Client: The residue that stands out at this site is a tyrosine on the binder's fourth strand, which lies against the target and reaches its backbone. The target is a DUF5753 domain-containing protein from Actinomycetes, possibly just one domain of it.
Target sequence: MEWARAARAGMRRLGDLHSITTYQRTTTFRIHEPAVLPGIVQTEAYQRRMLAWWYGFLNAPDDTEAVLAMRAQRTAVALHPSKRIAIVLGEQAVRTRRGTPEEHADQLSHLMSVARSPYVSVGIIPADAQRRAIASIGFWIFDEAAVALETPTAAIKVTRPNEIELYVELFNQLQAEAIYGHDARRLIAEVIARL
Starting minibinder, 88 residues: NSTANLTVTYNGVTVTLLKMFKRGGRTKIIVLVEQGDSYDLARITFESENVSADELEEELLKRLDTDDEDVLEAVDRFIERFRRRLER
What does that binder hold on to?

Consultant: Mostly helices. The binder's Tyr39 hydrogen-bonds to the backbone of the target's Met112 and Arg116 and rests against Arg185. Nearby, binder Glu34 pairs with target Arg185, and Asp40 with Arg116. Arg43 reaches the backbone of Asp106. On the second strand, Leu18 covers target Ala189 and Ile192, Lys19 bonds to the backbone of Ala193, and Phe21 sits on Pro101, Glu102 and Ala105. Binder Arg23 and Lys28 pair with the acids Glu102 and Asp106. All of these structures, and every gain, loss or tie below, are computed estimates, not measurements.

Client: Take three changes on the strands: tryptophan in place of Lys19, tryptophan in place of Glu34, and phenylalanine in place of Tyr39. Is binding lost?

Consultant: Yes, predicted binding declines, and by a large margin, so the starting design stays the best. The model gives no dependable placement for the new side chains, so only the old contacts can be read. Phenylalanine keeps the ring but has no hydroxyl to hydrogen-bond with, which may be part of the problem. The three changes can't be separated.

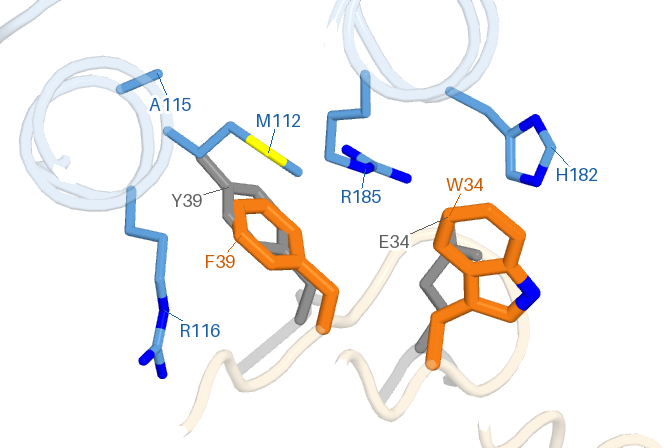
Phenylalanine in place of Tyr39 and tryptophan in place of Glu34, with the old side chains gray, the new ones orange and target residues including Met112, Arg116 and Arg185 blue. Only one of the repeated predictions is pictured each time, with dashes for its possible hydrogen bonds; the discussion ignores those that don't recur across predictions.

Client: From the starting design, suppose we put lysine in place of Thr7, valine in place of Met20 and threonine in place of Arg43. Would that design beat the best so far at binding the target?

Consultant: Most likely, yes; it is predicted to be better, and all three changes carry forward. The contacts don't explain why. Arg43 gives up its bond to the backbone of target Asp106, and Thr43 only grazes Ser109. Binder Leu32 also leaves Met112, and the Tyr39 side chain loses its bond to the backbone of Arg116. Positions 7 and 20 don't touch the target before or after.

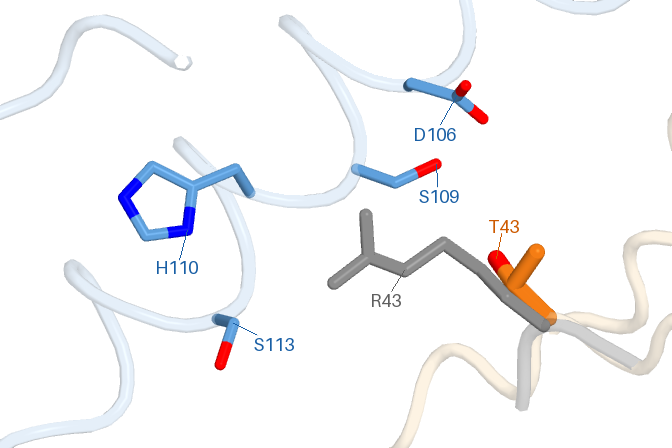
Threonine in place of Arg43, near the target's Asp106 and Ser109.

Client: Next, valine in place of Thr43, with lysine in place of Glu58 on the first helix. Would these make the binder better?

Consultant: Probably, yes; the prediction improves again, and both changes are kept. Val43 makes only light contact with target Asp106 and Ser109, little more than Thr43 did, and position 58 is clear of the target. The Tyr39 side chain regains its bond to the backbone of Arg116, which may contribute, though neither change can be credited with it.

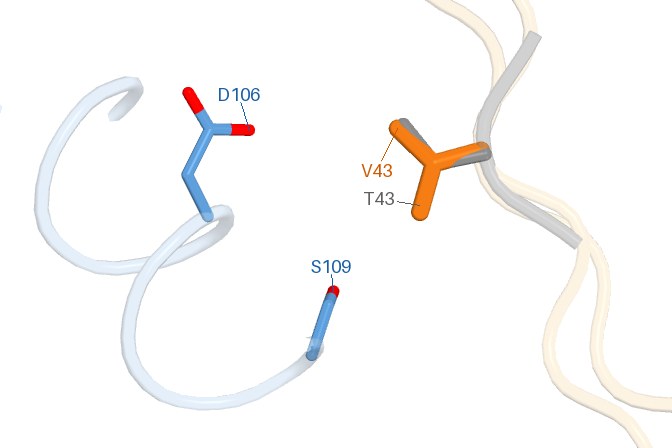
Valine in place of Thr43, beside the target's Asp106 and Ser109.

Client: Categorise this pair: phenylalanine in place of Lys28 on the third strand, and glutamate in place of Asp37 in the loop after it.

Consultant: Affinity-reducing, by prediction. The design is plainly worse and is set aside. Lys28 pairs with target Glu102 and Asp106; Phe28 still lies on Glu102 but has no charge to offer either acid, a likely reason for the drop. Glu37 brushes Arg185 much as Asp37 did, and Gly181 too. Around them, Phe21 trades Ala105 for Leu195 and Ile30 gains Ala105 and Ile192, while Lys19 and Glu34 each lose some contact.

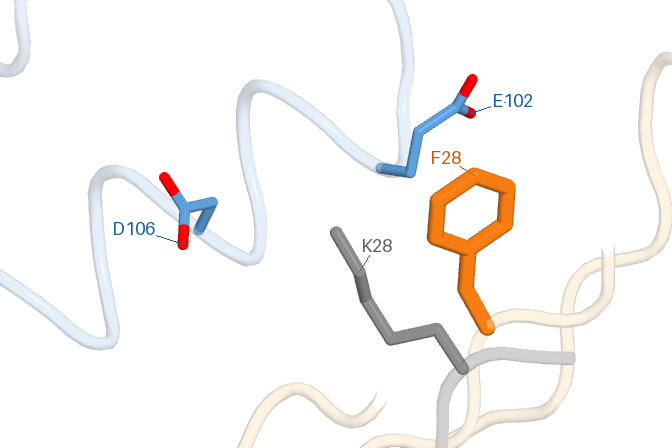
Phenylalanine in place of Lys28, facing the target's Glu102 and Asp106.

Client: Back to the best design so far. Tell me what glutamine in place of Thr16 and proline in place of Leu41 do, together, to affinity for the target.

Consultant: They are predicted to raise it, so both are carried forward. Leu41 sat on target Ser109 and Met112; Pro41 sits on Met112 and Ser113. The Tyr39 side chain gains a bond to the backbone of Ala115, which may help, while Glu34 lies less closely against Arg185. Gln16, like Thr16, makes no contact with the target, so its share is unknown.

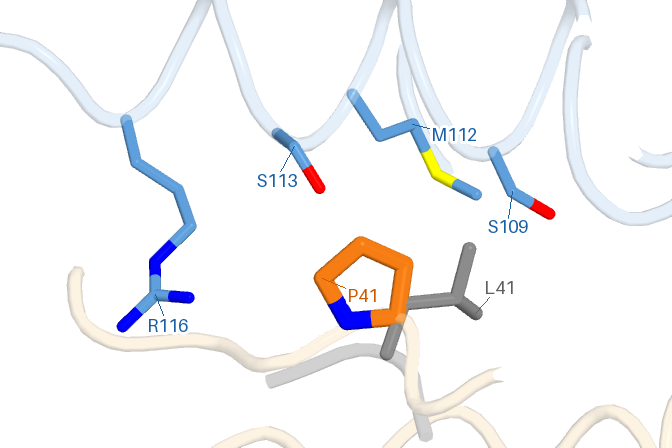
Proline in place of Leu41, near the target's Ser109, Met112 and Ser113.

Client: Now histidine in place of Arg26 on the third strand, with glutamate in place of Asp37 again. Is binding lost?

Consultant: No, it's predicted to be preserved. The result is about even, so the best design so far doesn't change. Arg26 forms a salt bridge with target Glu102, and His26 makes no lasting contact. Lys28 also pairs with Glu102, which may be why the loss goes unpunished. Glu37 grazes Arg185 just as Asp37 does.

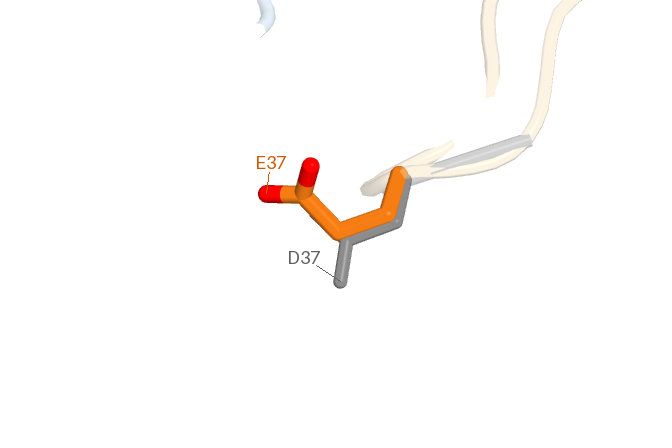
Glutamate in place of Asp37, with no target residue close enough to be drawn.

Client: Assuming a design with lysine in place of Leu18 and asparagine in place of Tyr39 were built, would it beat the best so far?

Consultant: Probably not; it is predicted to fall far short, and it is dropped. Leu18 covers target Ala189 and Ile192, and Tyr39 now bonds to the backbone of Met112, Ala115 and Arg116. No trustworthy placement exists for either replacement. Lysine would bring a charge to a greasy patch, a plausible cost, but the two changes came together.

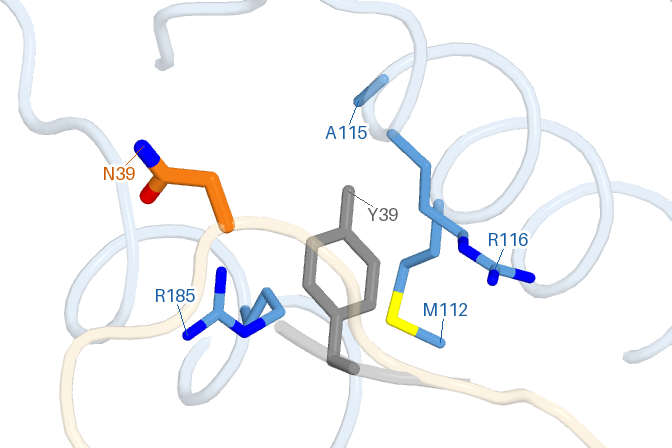
Asparagine in place of Tyr39, laid onto the earlier design's pose near the target's Met112, Ala115, Arg116 and Arg185.

Client: Would lysine in place of Arg23, plus aspartate in place of Asn50, make the binder better?

Consultant: Probably not; it looks unchanged in the predictions, and the best design so far stands. By this stage Arg23 only skims target Glu102, and Lys23 does the same. Both are positively charged, which fits the tie. Position 50 is in a loop that doesn't meet the target.

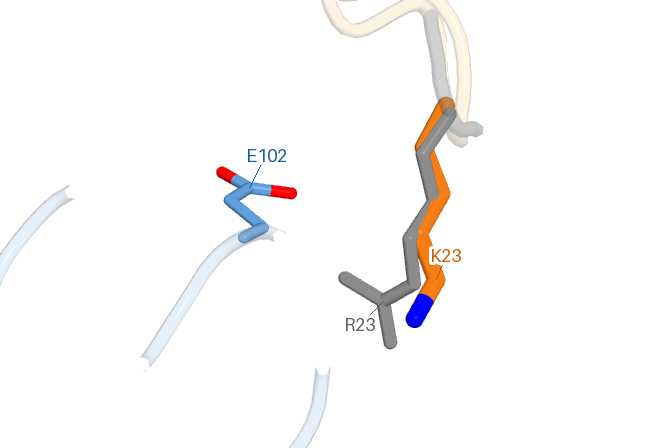
Lysine in place of Arg23, beside the target's Glu102.

Client: Categorise lysine in place of Arg26 together with glutamine in place of Ile30, both on the third strand.

Consultant: Affinity-reducing, with a large predicted drop, so neither is kept. Arg26 pairs with target Glu102, while Ile30 lightly touches Ala105, Ser109 and Ile192. The new contacts can't be read with any confidence. Histidine at 26 was tolerated without the salt bridge, so suspicion falls more on polar Gln30 than on Lys26, but nothing here isolates it.

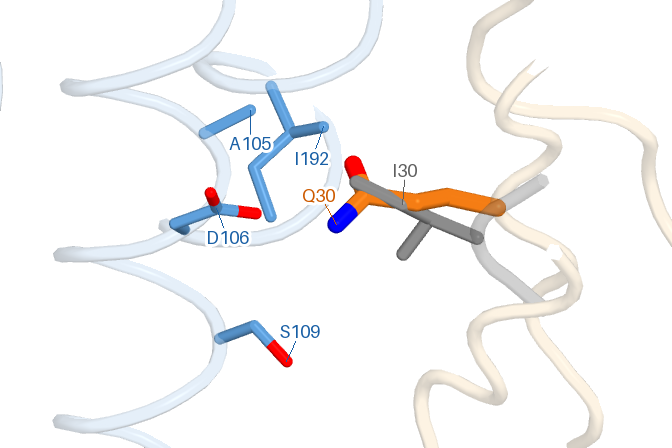
Glutamine in place of Ile30, near the target's Ala105, Ser109 and Ile192.

Client: Tell me what lysine in place of Glu34 and glutamate in place of Asp40 do to affinity for the target.

Consultant: They are predicted to lower it, and severely; the best design so far is unchanged. Glu34 pairs with target Arg185 and Asp40 with Arg116. Glu40 keeps its negative charge, but Lys34 would set positive against positive, so it is the likelier culprit. With no reliable pose, that remains an inference.

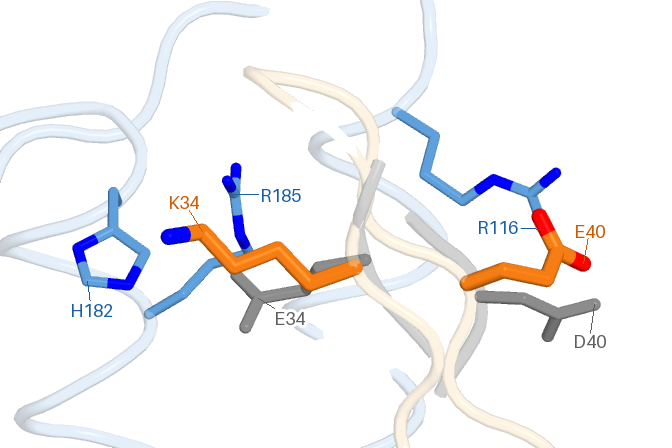
Glutamate in place of Asp40 and lysine in place of Glu34, laid onto the earlier design's pose near the target's Arg116, His182 and Arg185.

Client: What about arginine in place of Lys19 and alanine in place of Val43: is binding lost?

Consultant: Yes, predicted binding declines sharply, and the pair is discarded. This time the contacts are visible. Arg19 touches target Ile192 and Ala193 but bonds to the backbone of Leu195 instead of Ala193. Ala43 sits on Ser109 and Met112. Elsewhere, Tyr39 loses its bonds to the backbone of Met112 and Ala115, Pro41 reaches Arg185, and binder Glu47 ends up near like-charged Glu102. The weakened hold of Tyr39 may account for much of the drop, whichever change causes it.

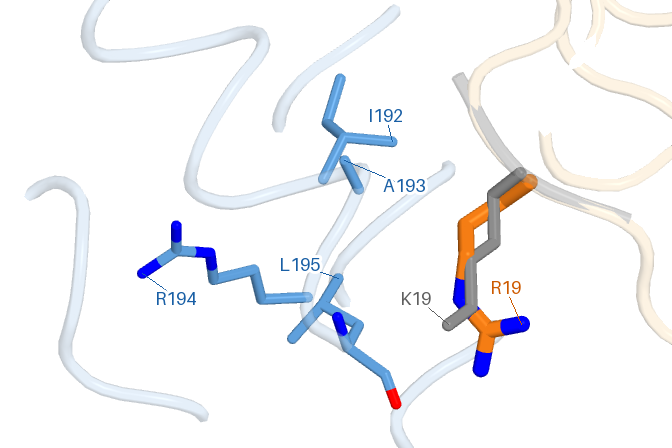
Arginine in place of Lys19, near the target's Ile192, Ala193 and Leu195.

Client: Assuming we built lysine in place of Leu18 with glutamate in place of Arg23, would that design beat the best so far?

Consultant: Probably not; it is expected to fall far short, so nothing carries forward. Leu18 rests on target Ala189 and Ile192, and Arg23 skims Glu102. The model settles on no clear position for either new residue. Glu23 would face an acid with an acid, which may hurt, but Lys18 is equally open to blame.

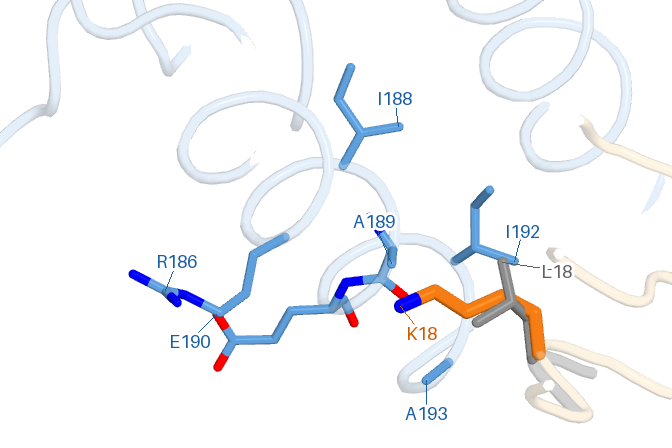
Lysine in place of Leu18, laid onto the earlier design's pose near the target's Ala189 and Ile192.

Client: Would isoleucine in place of Leu18 and glutamate in place of Asp40 make the binder better?

Consultant: Probably not; it looks unchanged, by prediction, and the best design so far remains. Ile18 covers the same target residues, Ala189 and Ile192, and Glu40 keeps the salt bridge with Arg116. Each swap preserves the character of the side chain, which fits the tie. Binder Arg63, on the first helix, no longer sits close to like-charged Arg116, with no visible benefit.

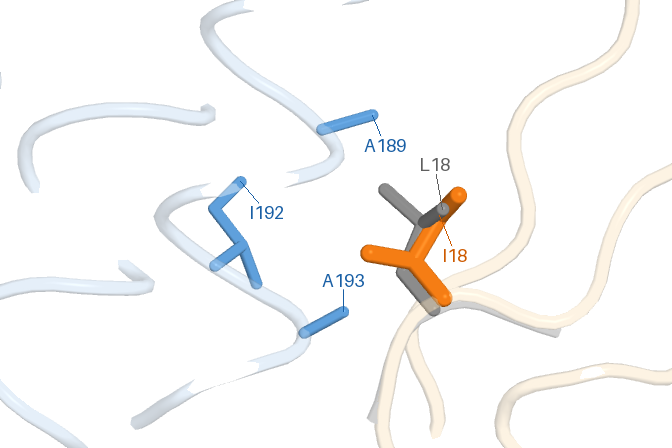
Isoleucine in place of Leu18, against the target's Ala189 and Ile192.

Client: Categorise isoleucine in place of Thr3 with aspartate in place of Tyr39.

Consultant: Affinity-reducing, and strongly so in the predictions; both are dropped. Thr3 sits in a loop away from the target, whereas Tyr39 contacts Met112, Arg116 and Arg185 and bonds to the backbone there. Aspartate is small and has no ring to cover that surface, a probable reason for the loss. The new pose is too uncertain to show more.

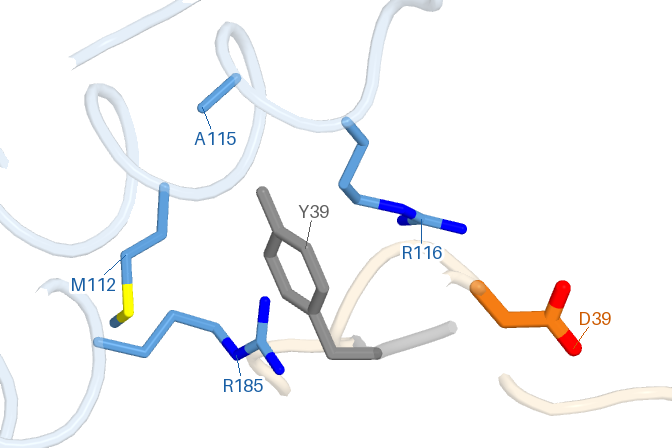
Aspartate in place of Tyr39, laid onto the earlier design's pose near the target's Met112, Ala115, Arg116 and Arg185.

Client: Tell me what methionine in place of Arg26 and methionine in place of Glu34 do to affinity for the target.

Consultant: They are predicted to lower it, plainly though not drastically, so the best design so far holds. Met26 loses the salt bridge with target Glu102, and Met34 replaces the one with Arg185 by a glancing touch on His182 and Arg185. Pro41 gains contact with Ser109. Since His26 gave up the same salt bridge at no cost, the missing charge at 34 is the likelier cause.

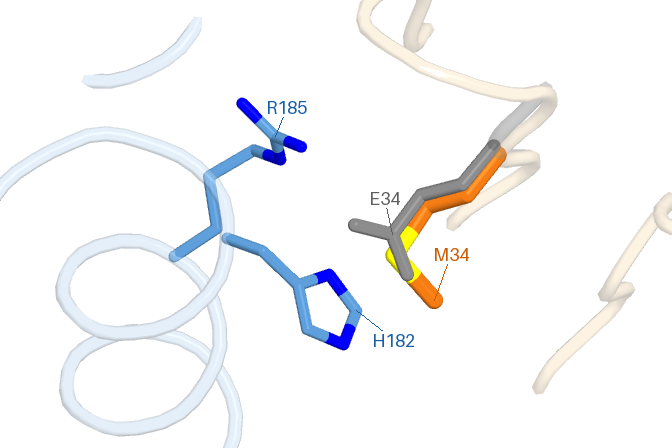
Methionine in place of Glu34, near the target's His182 and Arg185.

Client: Now three at once: asparagine in place of Lys19, tyrosine in place of Phe21 and arginine in place of Tyr39. Is binding lost?

Consultant: Yes, predicted binding falls steeply, and none of the three is kept. Lys19 bonds to the backbone of target Ala193, Phe21 covers Pro101, Glu102 and Ala105, and Tyr39 holds the Met112 to Arg116 stretch. Arg39 would bring positive charge close to Arg116 and Arg185, which probably hurts. The model offers no firm pose, so the shares of Asn19 and Tyr21 stay unknown.

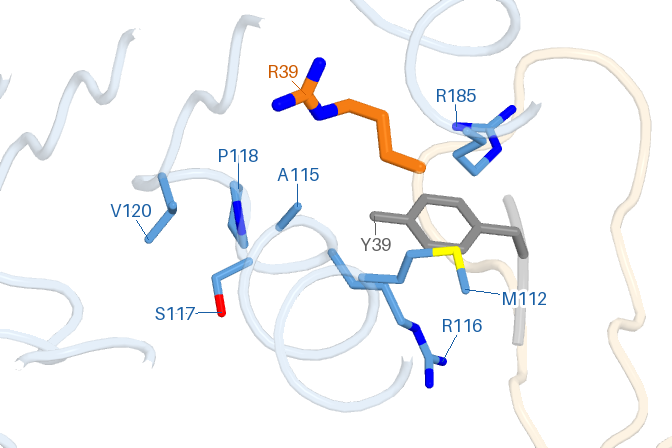
Arginine in place of Tyr39, laid onto the earlier design's pose near the target's Met112, Arg116 and Arg185.

Client: And phenylalanine in place of Leu18, glutamate in place of Lys19 and aspartate in place of Glu34: would that design beat the best so far?

Consultant: Probably not; it is predicted to be far weaker, and it is rejected. The old residues cover target Ala189 and Ile192, bond to the backbone of Ala193 and pair with Arg185. Phe18 is bulkier, Glu19 reverses a charge, and Asp34 keeps its charge on a shorter side chain. Any of these could matter, and without a settled pose they can't be told apart.

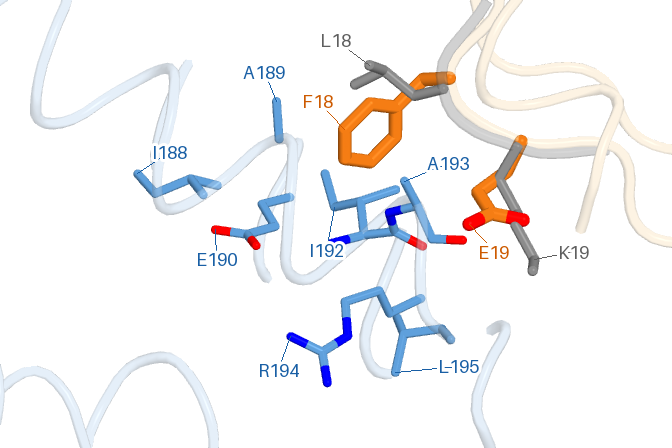
Phenylalanine in place of Leu18 and glutamate in place of Lys19, laid onto the earlier design's pose near the target's Ala189, Ile192 and Ala193.

Client: So which design stands at the end?

Consultant: The one that took on Gln16 and Pro41, on top of Lys7, Val20, Val43 and Lys58. It is predicted to bind far better than the starting design.
Final sequence: NSTANLKVTYNGVTVQLLKVFKRGGRTKIIVLVEQGDSYDPAVITFESENVSADELEKELLKRLDTDDEDVLEAVDRFIERFRRRLER

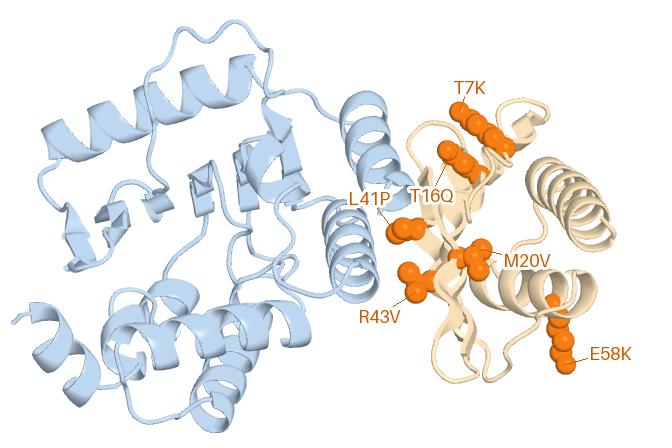
The whole final complex, with the target pale blue, the binder pale orange and the side chains that differ from the start shown as orange spheres.

Client: What does this target want from a binder?

Consultant: The predictions favor keeping Tyr39 above all: phenylalanine, asparagine, aspartate and arginine there all appear in designs that fall far behind, though always with companions. Position 18 wants a greasy, branched side chain over target Ala189 and Ile192. Leucine and isoleucine serve equally; lysine is in two large losses and phenylalanine in one.

Lys19 looks hard to replace, since tryptophan, arginine, asparagine and glutamate all sit in heavily weakened designs, never alone. Charges should oppose the target's. That means an acid at 34 for Arg185, where glutamate is the safe choice and aspartate is unproven, and an acid of either length at 40 for Arg116. It also means a positive residue at 28 for Glu102 and Asp106. At 23, arginine and lysine are interchangeable. Position 26 is more forgiving, as histidine shows.

Phe21 and Ile30 are best left alone, on thinner evidence. At 43, giving up arginine for threonine and then valine accompanies gains, as does proline at 41, but each came with changes away from the interface whose share is unknown. What to avoid is putting like charge against like, placing charge on the greasy patch, or disturbing the surroundings of Tyr39.